# Side-chain swaps in a minibinder against a DUF4258 protein

The target is a DUF4258 domain-containing protein from the Parcubacteria group.

Target sequence: MPKVNLVSKKFYWTKHAKEKIRYYGLSENRVKRVFRHPQRVEEGVAENTWAAMQSAGSKGHPYEIWIMYQVKKEVVKIISAWRYPGKTKPGDRVPVPDEILAELGIGRQ

Starting binder sequence: LPRLDAESRGGVERLVEQFAARARDPGGYTEAEKKRQTRVLIRFIGQLAGVTLDPDSAEDRRRFIALYRANFPADSRSAREFLAAVEALQ

Structure prediction before any mutation:
């Protein structure tokens, strides 16, 4: 029986991510929960970047909590996080707010 | 074979369970959506294990299946359904 890996991921929070967590009324623990228990993962808007989500809210007011991050070995770099007011399907673009794209300097084709 | 740490294994198990549950649901995935998500999962899980895998390569799909089984030896319905989806990308 292989030994259980006892080393957990370490989180690095960019300044931008900290600002968005505050802006959207999230917490670091809530963001970590999305990372640990994602309902869906999509490729992010930049190379080696992932986006993950959990559904939240109620049937009358559904929303999704999204995070954008990179993983290198045992480090998770949280780049951004936001609330999306609605529901997306697999295959939809990751619903990155335009202001986040602009703030990160990420161009789209 | 590359190994996932315990936290990553837990996250991958939940993703695979969500994938399989949605695939069972009538109207959950079109065939194109299911194949796209399968490819995303191959690349994501590979990156967590430190390898770059091309889901459109038959060899890399076989490497992926071996990697997955080494990291998740317990048999489950969701694992079988996911690996069947990986095989079906051929």
């Amino acid at each position: 029986m292989p030994k259980v890996n006892l080393v957990s991921k370490k989180f690095y929070w960019t300044k931008h991510a900290k600002e968005k967590i505050r802006y959207y009324g999230l917490s670091e623990n809530r963001v970590k929960r999305v990372f640990r228990h994602p309902q869906r993962v999509e490729e992010g808007v930049a190379e080696n970047t992932w986006a993950a989500m959990q559904s939240a809210g109620s049937k009358g007011h559904p929303y999704e909590i999204w995070i954008m991050y990179q993983v290198k070995k045992e480090v998770v770099k949280i780049i951004s996080a936001w609330r999306y007011p609605g529901k997306t399907k697999p295959g939809d673009r990751v619903p990155v707010p335009d202001e986040i794209l602009a703030e990160l300097g990420i161009g789209r084709q | 074979l590359p190994r996932l740490d315990a936290e990553s294994r837990g996250g991958v198990e939940r993703l695979v369970e969500q994938f399989a549950a949605r695939a069972r649901d009538p109207g959950g995935y079109t065939e194109a959506e299911k194949k796209r998500q399968t490819r995303v999962l191959i690349r994501f899980i590979g990156q967590l294990a430190g390898v770059t895998l091309d889901p459109d390569s038959a060899e890399d799909r076989r490497r992926f299946i071996a990697l997955y089984r080494a990291n998740f030896p317990a048999d489950s319905r969701s694992a079988r359904e996911f690996l069947a989806a990986v095989e079906a990308l051929q």

All structures and binding outcomes here are computed, and none has been checked by experiment.

## 1. V40->W

Q: Binder V40, in helix 2, only grazes target V41, E42, E43 and W50. What happens with tryptophan there?

A: The candidate is predicted to bind far worse, and the starting design remains the current lead. No reliable binding arrangement emerges, perhaps because the bulky indole cannot fit between the proteins.

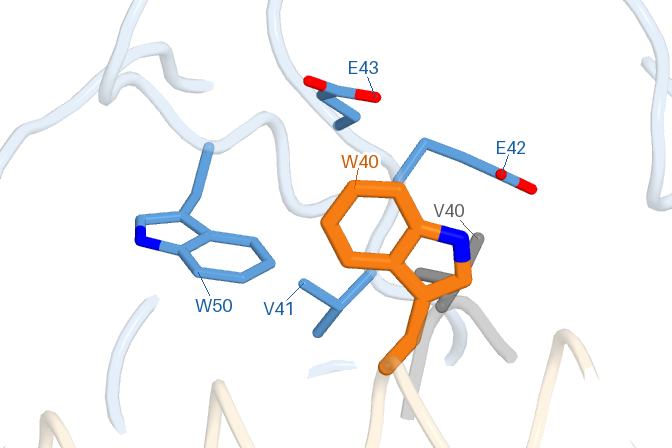
V40->W beside target V41, E42, E43 and W50, with the old side chain gray, the new one orange and target residues blue. Here and below, any dashes link polar atoms that lie close in one sampled model; the discussion ignores those that don't recur across predictions.

## 2. Q37->I

Q: Binder Q37, in helix 2, hydrogen-bonds to target E42 and rests against P90. How does isoleucine compare?

A: It ranks about the same and is not kept. I37 makes no lasting target contact, which suggests that the glutamine's interactions contribute little here.

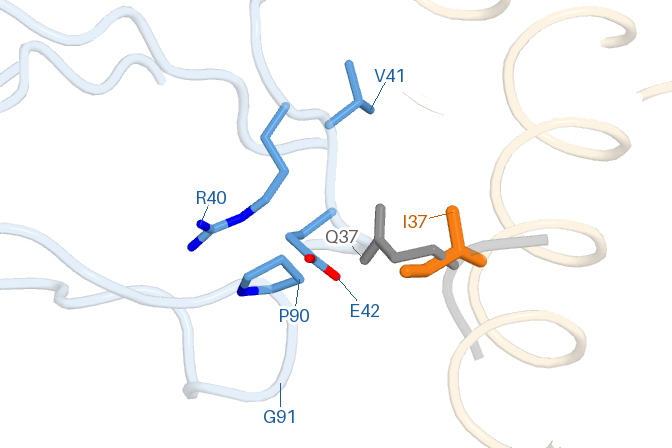
Q37->I with target R40, V41, E42, P90 and G91.

## 3. R43->L

Q: In helix 2, binder R43 forms a salt bridge with target E43 and lies against W50. What does leucine do?

A: The swap is predicted to weaken binding and is dropped. Leucine still touches target W50 but cannot pair with E43, so the charge probably matters.

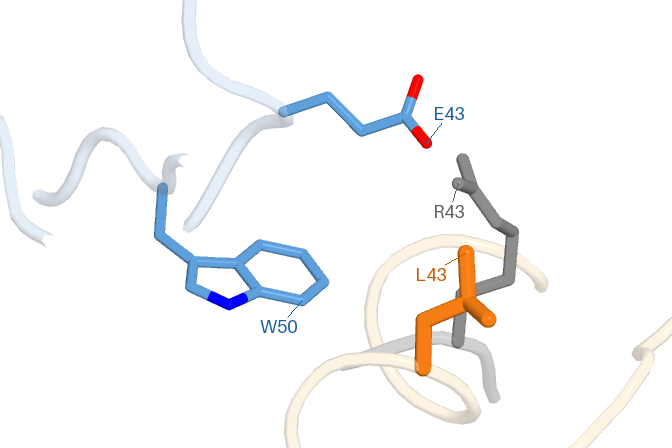
R43->L beside target E43 and W50.

## 4. L15->Y

Q: Binder L15, in helix 1, nestles against target P38, R40 and V41. How does tyrosine fare?

A: It ranks far worse, so leucine stays. The binder can no longer be placed with confidence. A long, rigid ring with a polar tip may be a poor match for this patch.

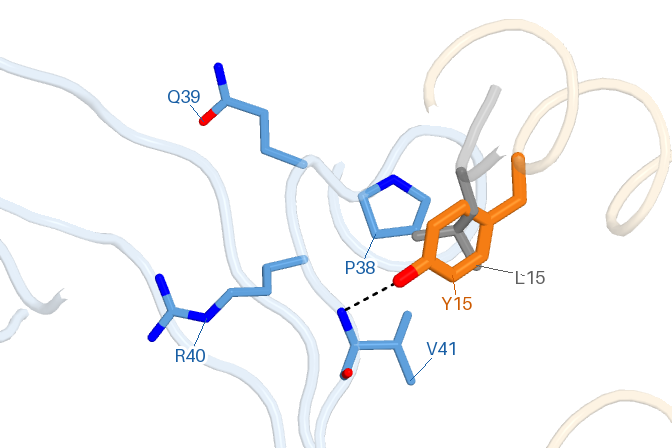
L15->Y with target P38, Q39, R40 and V41.

## 5. G46->A

Q: Binder G46, in helix 2, has no consistent contact with the target. Does alanine change anything?

A: Predicted binding is essentially unchanged, and glycine stays. Alanine does not engage the target either, and its general preference for helices brings no visible benefit.

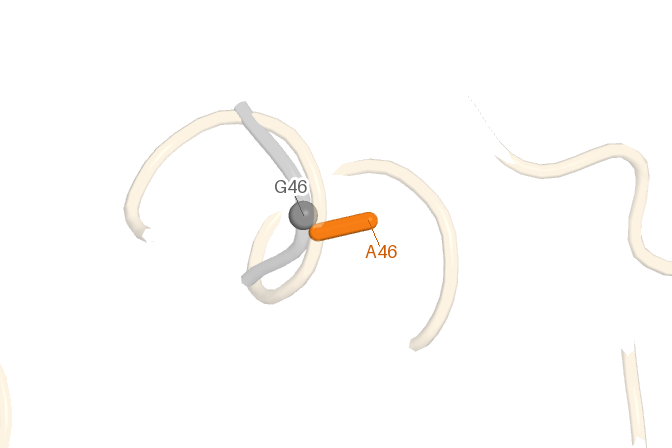
G46->A, with no target residue near enough to draw.

## 6. R22->Y

Q: Binder R22, in helix 1, leans on P90 in a target loop. What comes of tyrosine here?

A: The calculation favors this candidate, which becomes the current lead. Y22 also touches target P90, while binder Q37 moves its hydrogen bond from target E42 to the backbone of V41. Aromatic faces often pack well against proline, a plausible reason for the gain.

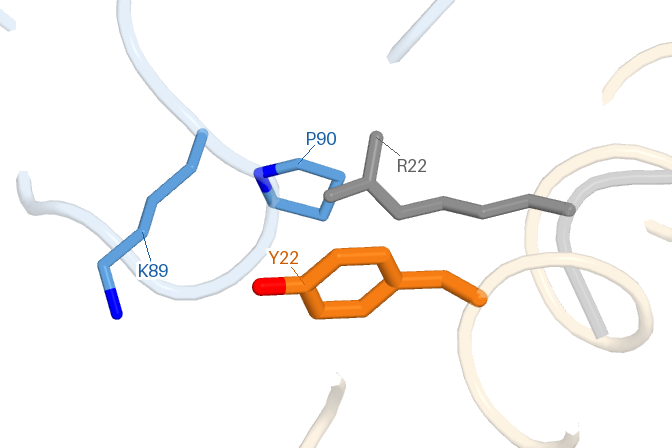
R22->Y beside target K89 and P90.

## 7. L15->E

Q: What if glutamate replaces binder L15, the helix 1 residue lying against target P38, R40 and V41?

A: Binding is predicted to weaken sharply, and the swap is discarded. No dependable complex is modelled. Although target R40 offers an opposite charge, burying a carboxylate beside proline and valine probably costs too much.

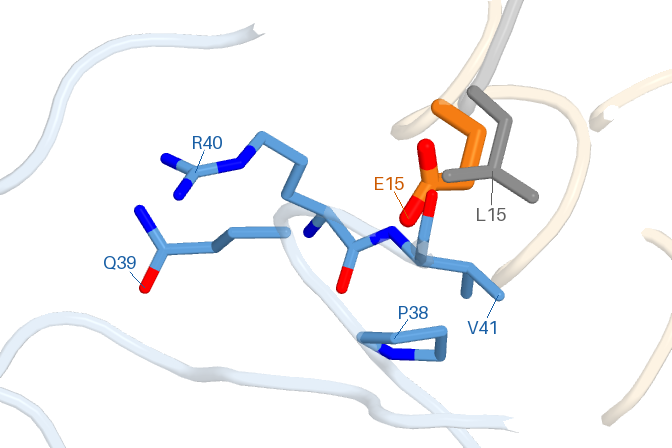
L15->E with target P38, Q39, R40 and V41.

## 8. D5->F

Q: Binder D5, in the loop before helix 1, touches target V7 in the current lead. How does phenylalanine compare?

A: It is predicted to bind better and is carried forward. F5 itself holds no steady contact, but binder L4 now meets target F35 and V76, and its backbone hydrogen-bonds to E74. Binder E7 loses its packing and salt bridge with target R36. The benefit seems indirect, perhaps a resettling of the loop.

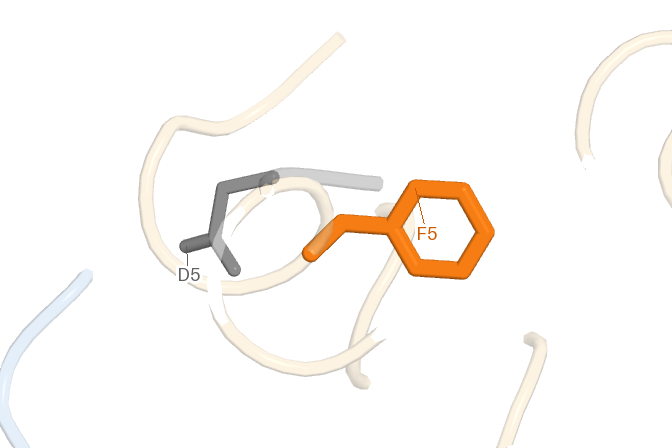
D5->F, with the old binder overlaid on the new pose and no target residue near enough to draw.

## 9. A6->G

Q: Binder A6, early in helix 1, makes no stable target contact. What follows from trimming it to glycine?

A: The candidate ranks worse, so alanine stays. G6 brushes target N5 and the binder shifts, regaining the contacts of its E7 with target R36 but losing those of its L4 with target F35, E74 and V76. Glycine's flexibility may unsettle the start of the helix.

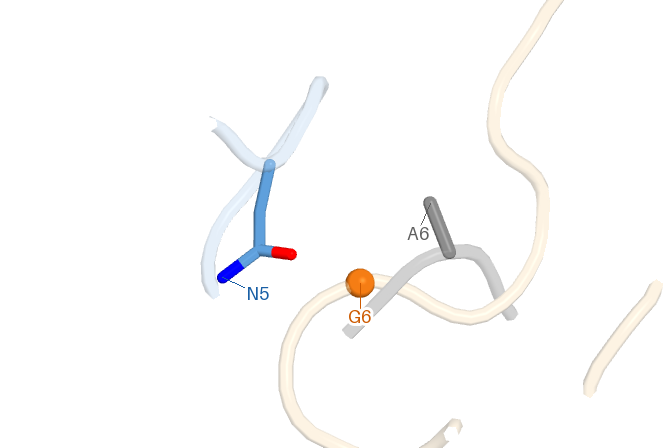
A6->G beside target N5.

## 10. L4->K

Q: Binder loop residue L4 touches target F35 and V76 and hydrogen-bonds through its backbone to E74. What does lysine do there?

A: The calculation disfavors it, and leucine is retained. In a shifted pose, K4 touches target S8 and hydrogen-bonds to the backbone of K9, but lies near the positive R36. Binder F5, V40 and A49 gain packing, while binder Q47 loses hydrogen bonds to target W50 and V71. Charge repulsion and the loss of leucine's nonpolar contacts may both contribute.

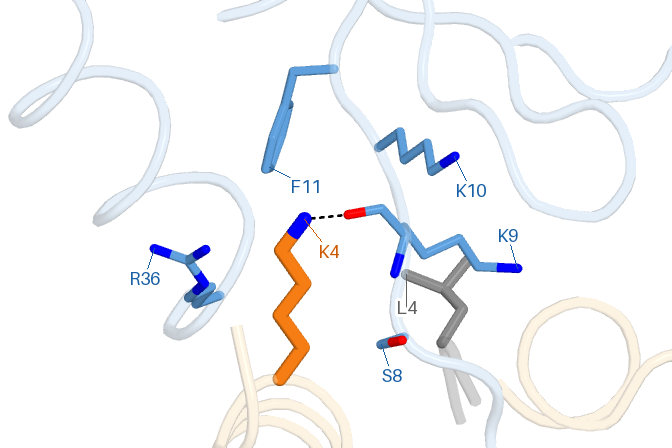
L4->K with target S8, K9, K10, F11 and R36, the old binder overlaid on the new pose.

## 11. Y22->R

Q: Binder Y22, in helix 1, sits against target P90. What happens if arginine returns, now that binder F5 is present?

A: The reversal is predicted to bind worse, so tyrosine stays. Arginine still reaches target P90, supporting the idea that a flat ring suits this proline better than a flexible, charged chain.

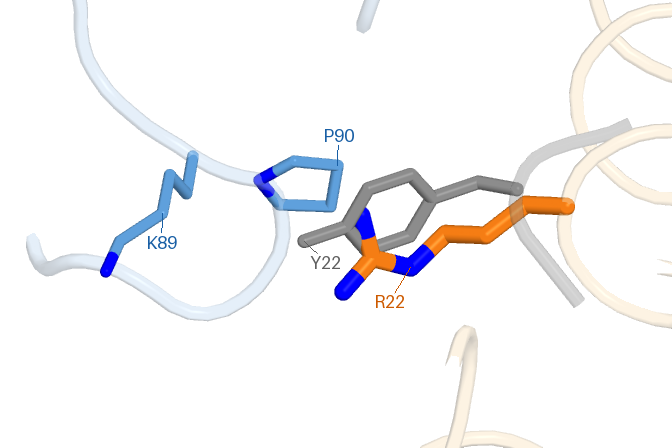
Y22->R beside target K89 and P90.

## 12. E7->W

Q: Binder E7, in helix 1, now only skims target L6. How does tryptophan fare?

A: It ranks worse and is set aside. W7 packs against target F35 and R36, and binder V40 against target V41, but the binder moves and its L4 leaves target F35, E74 and V76. The indole may displace the loop without making up for it.

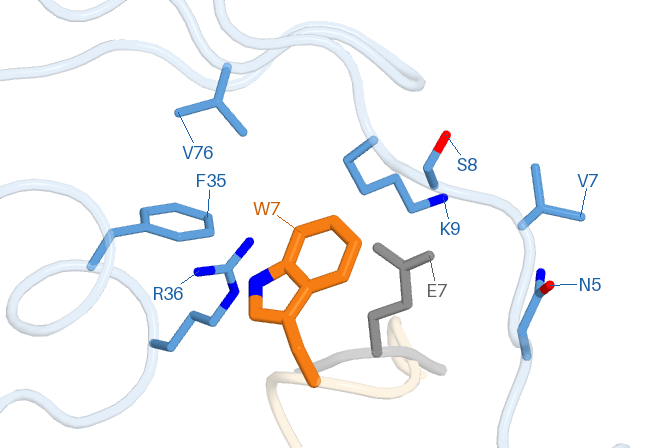
E7->W among target N5, V7, S8, K9, F35, R36 and V76.

## 13. F44->H

Q: Binder F44, in helix 2, contacts V41 and W50 on the target's strands. What is the effect of histidine?

A: The two rank about level, and phenylalanine stays. H44 keeps both contacts and adds packing and a hydrogen bond with target Y69. Binder Q47 trades packing on target W50 for V71, and binder R14 loses its hydrogen bond to target H37. These gains and losses may cancel.

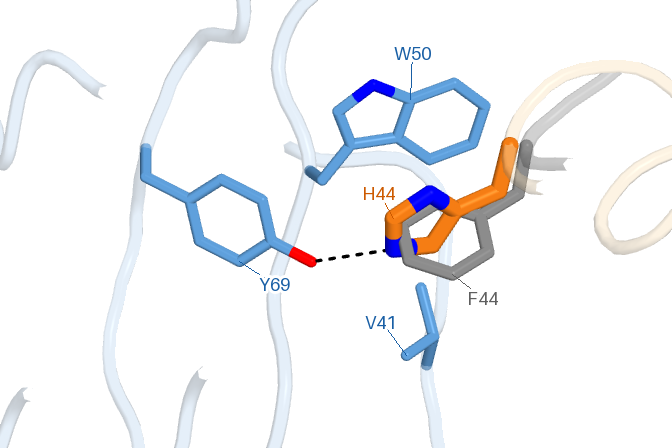
F44->H with target V41, W50 and Y69.

## 14. Y29->V

Q: Binder Y29, in the loop between helices 1 and 2, also touches target P90. What if it becomes valine?

A: The prediction hardly moves, and the current lead stands. V29 still reaches target P90, so a ring seems optional here. Binder E33 gains packing and a backbone hydrogen bond at target G91 but nears the like-charged E42, while binder Q37 and Q47 lose hydrogen bonds to the target backbone.

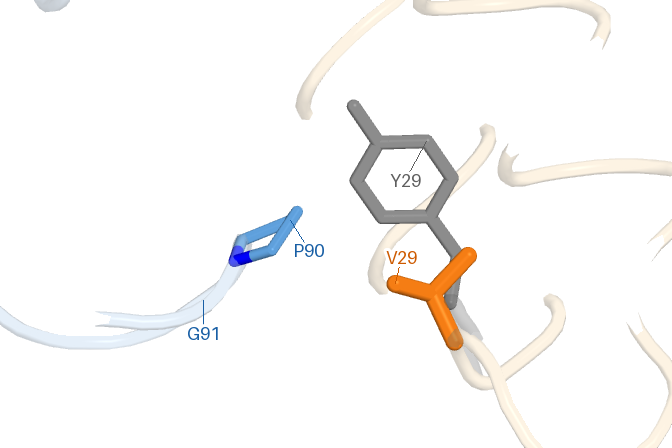
Y29->V beside target P90 and G91.

## 15. R3->K

Q: The backbone of binder loop residue R3 hydrogen-bonds to target E74. How does lysine compare?

A: It is predicted to bind about equally well and is not adopted. K3 touches target V7 and forms a salt bridge with E74, while binder R14 loses its hydrogen bond to target H37. Either positive side chain appears acceptable.

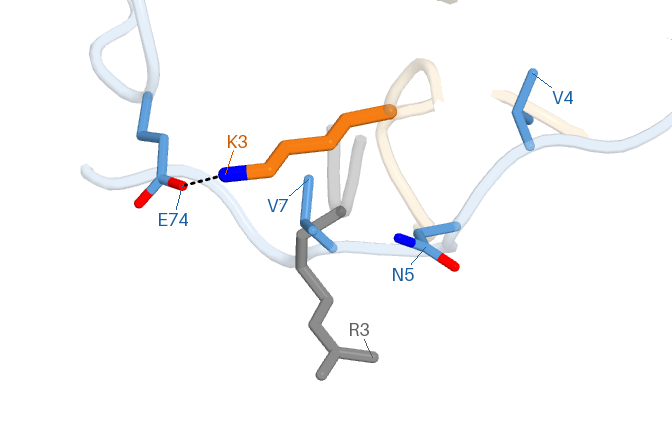
R3->K with target V4, N5, V7 and E74, the old binder overlaid on the new pose.

## 16. L15->F

Q: Binder L15 faces target P38, R40 and V41 from helix 1. What happens with phenylalanine, which is also nonpolar?

A: The calculation strongly disfavors it, and leucine remains. F15 touches target R40 and V41 but loses P38. The pose changes, with binder Q47 gaining target V71 and binder L4 losing its bond to target E74. Alongside the tyrosine and glutamate results, this suggests that the site needs leucine's shape as well as its nonpolar character.

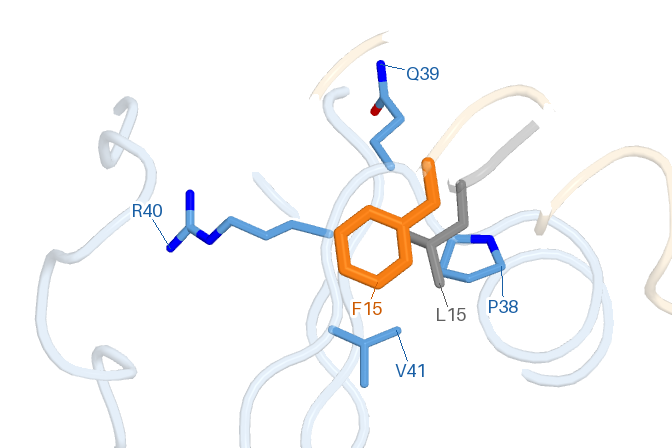
L15->F with target P38, Q39, R40 and V41.

## 17. G11->V

Q: Binder G11, in helix 1, makes only glancing contact with target R36 and H37. What does valine do?

A: This swap is predicted to strengthen binding and joins the current lead. V11 packs against target F35, R36 and P38, probably filling space that glycine leaves empty. Binder E7 regains its salt bridge with target R36, binder R14 hydrogen-bonds to that residue's backbone, and binder F5 meets target E74. Binder L4 gives up target F35, E74 and V76, so those contacts seem replaceable.

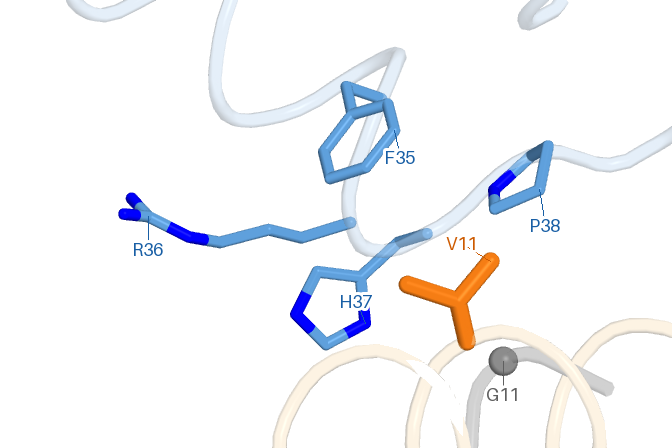
G11->V beside target F35, R36, H37 and P38.

## 18. V11->I

Q: Binder V11 now sits against target F35, R36 and P38. How does isoleucine, one carbon larger, fare?

A: It ranks worse, so valine stays. I11 touches the same residues, but binder F44 loses target Y69 and binder Q47 loses target N48. The added bulk may nudge helix 2 out of place.

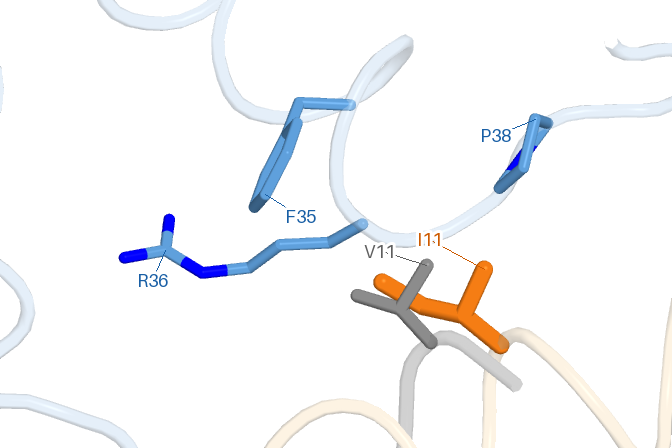
V11->I with target F35, R36 and P38.

## 19. R14->Q

Q: Binder R14, in helix 1, lies against target H37 and hydrogen-bonds to it and to the backbone of target R36. What changes with glutamine?

A: Weaker binding is predicted, and arginine is kept. Q14 touches target H37 and P38 but makes neither hydrogen bond, probably because it is too short. Binder F5 also loses target E74, and binder Q47 loses target N48.

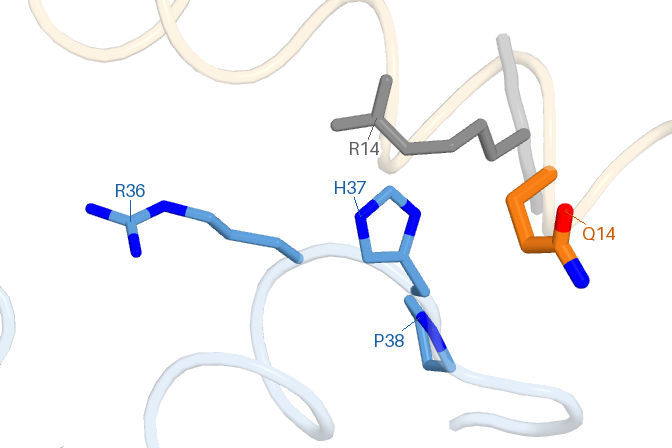
R14->Q beside target R36, H37 and P38.

## The best design and what the target wants

The best candidate carries D5->F + G11->V + R22->Y. It is predicted to bind far better than the start, with a confidently modelled interface.

Final binder sequence: LPRLFAESRGVVERLVEQFAAYARDPGGYTEAEKKRQTRVLIRFIGQLAGVTLDPDSAEDRRRFIALYRANFPADSRSAREFLAAVEALQ

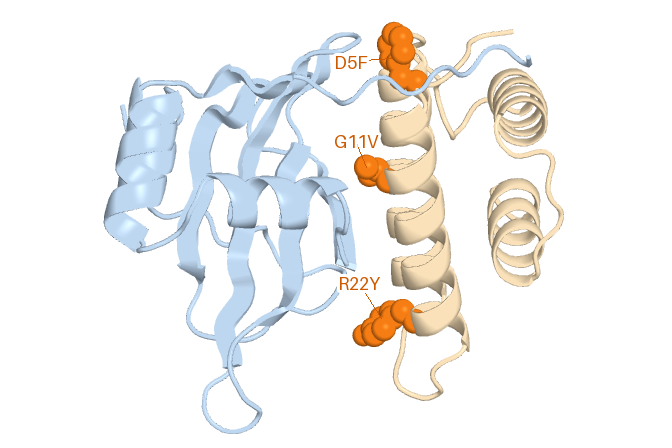
The final complex, with the target pale blue, the binder pale orange and the side chains that differ from the start as orange spheres.

Along binder helix 1, the predictions favor closely fitted aliphatic side chains against the target stretch from F35 to V41: valine at 11 and, above all, leucine at 15. They also favor arginine at 14, which hydrogen-bonds to target R36 and H37, and tyrosine over arginine at 22, facing target P90.

Along binder helix 2, they favor a compact residue at 40 and a positive one at 43 to pair with target E43. Binder F44, Q47 and L48 cover the target patch of V41, W50, Y69 and V71, with histidine tolerated at binder position 44. Near the binder's N-terminus, L4, F5 and A6 each outrank the alternative tried, although their contacts vary between models.

The calculations argue most strongly against aromatic rings or a negative charge at binder position 15 and tryptophan at 40. They also disfavor lysine at 4, glycine at 6, tryptophan at 7 and isoleucine at 11. Because a swap can add contacts locally while costing others elsewhere, each is best judged across the whole predicted interface.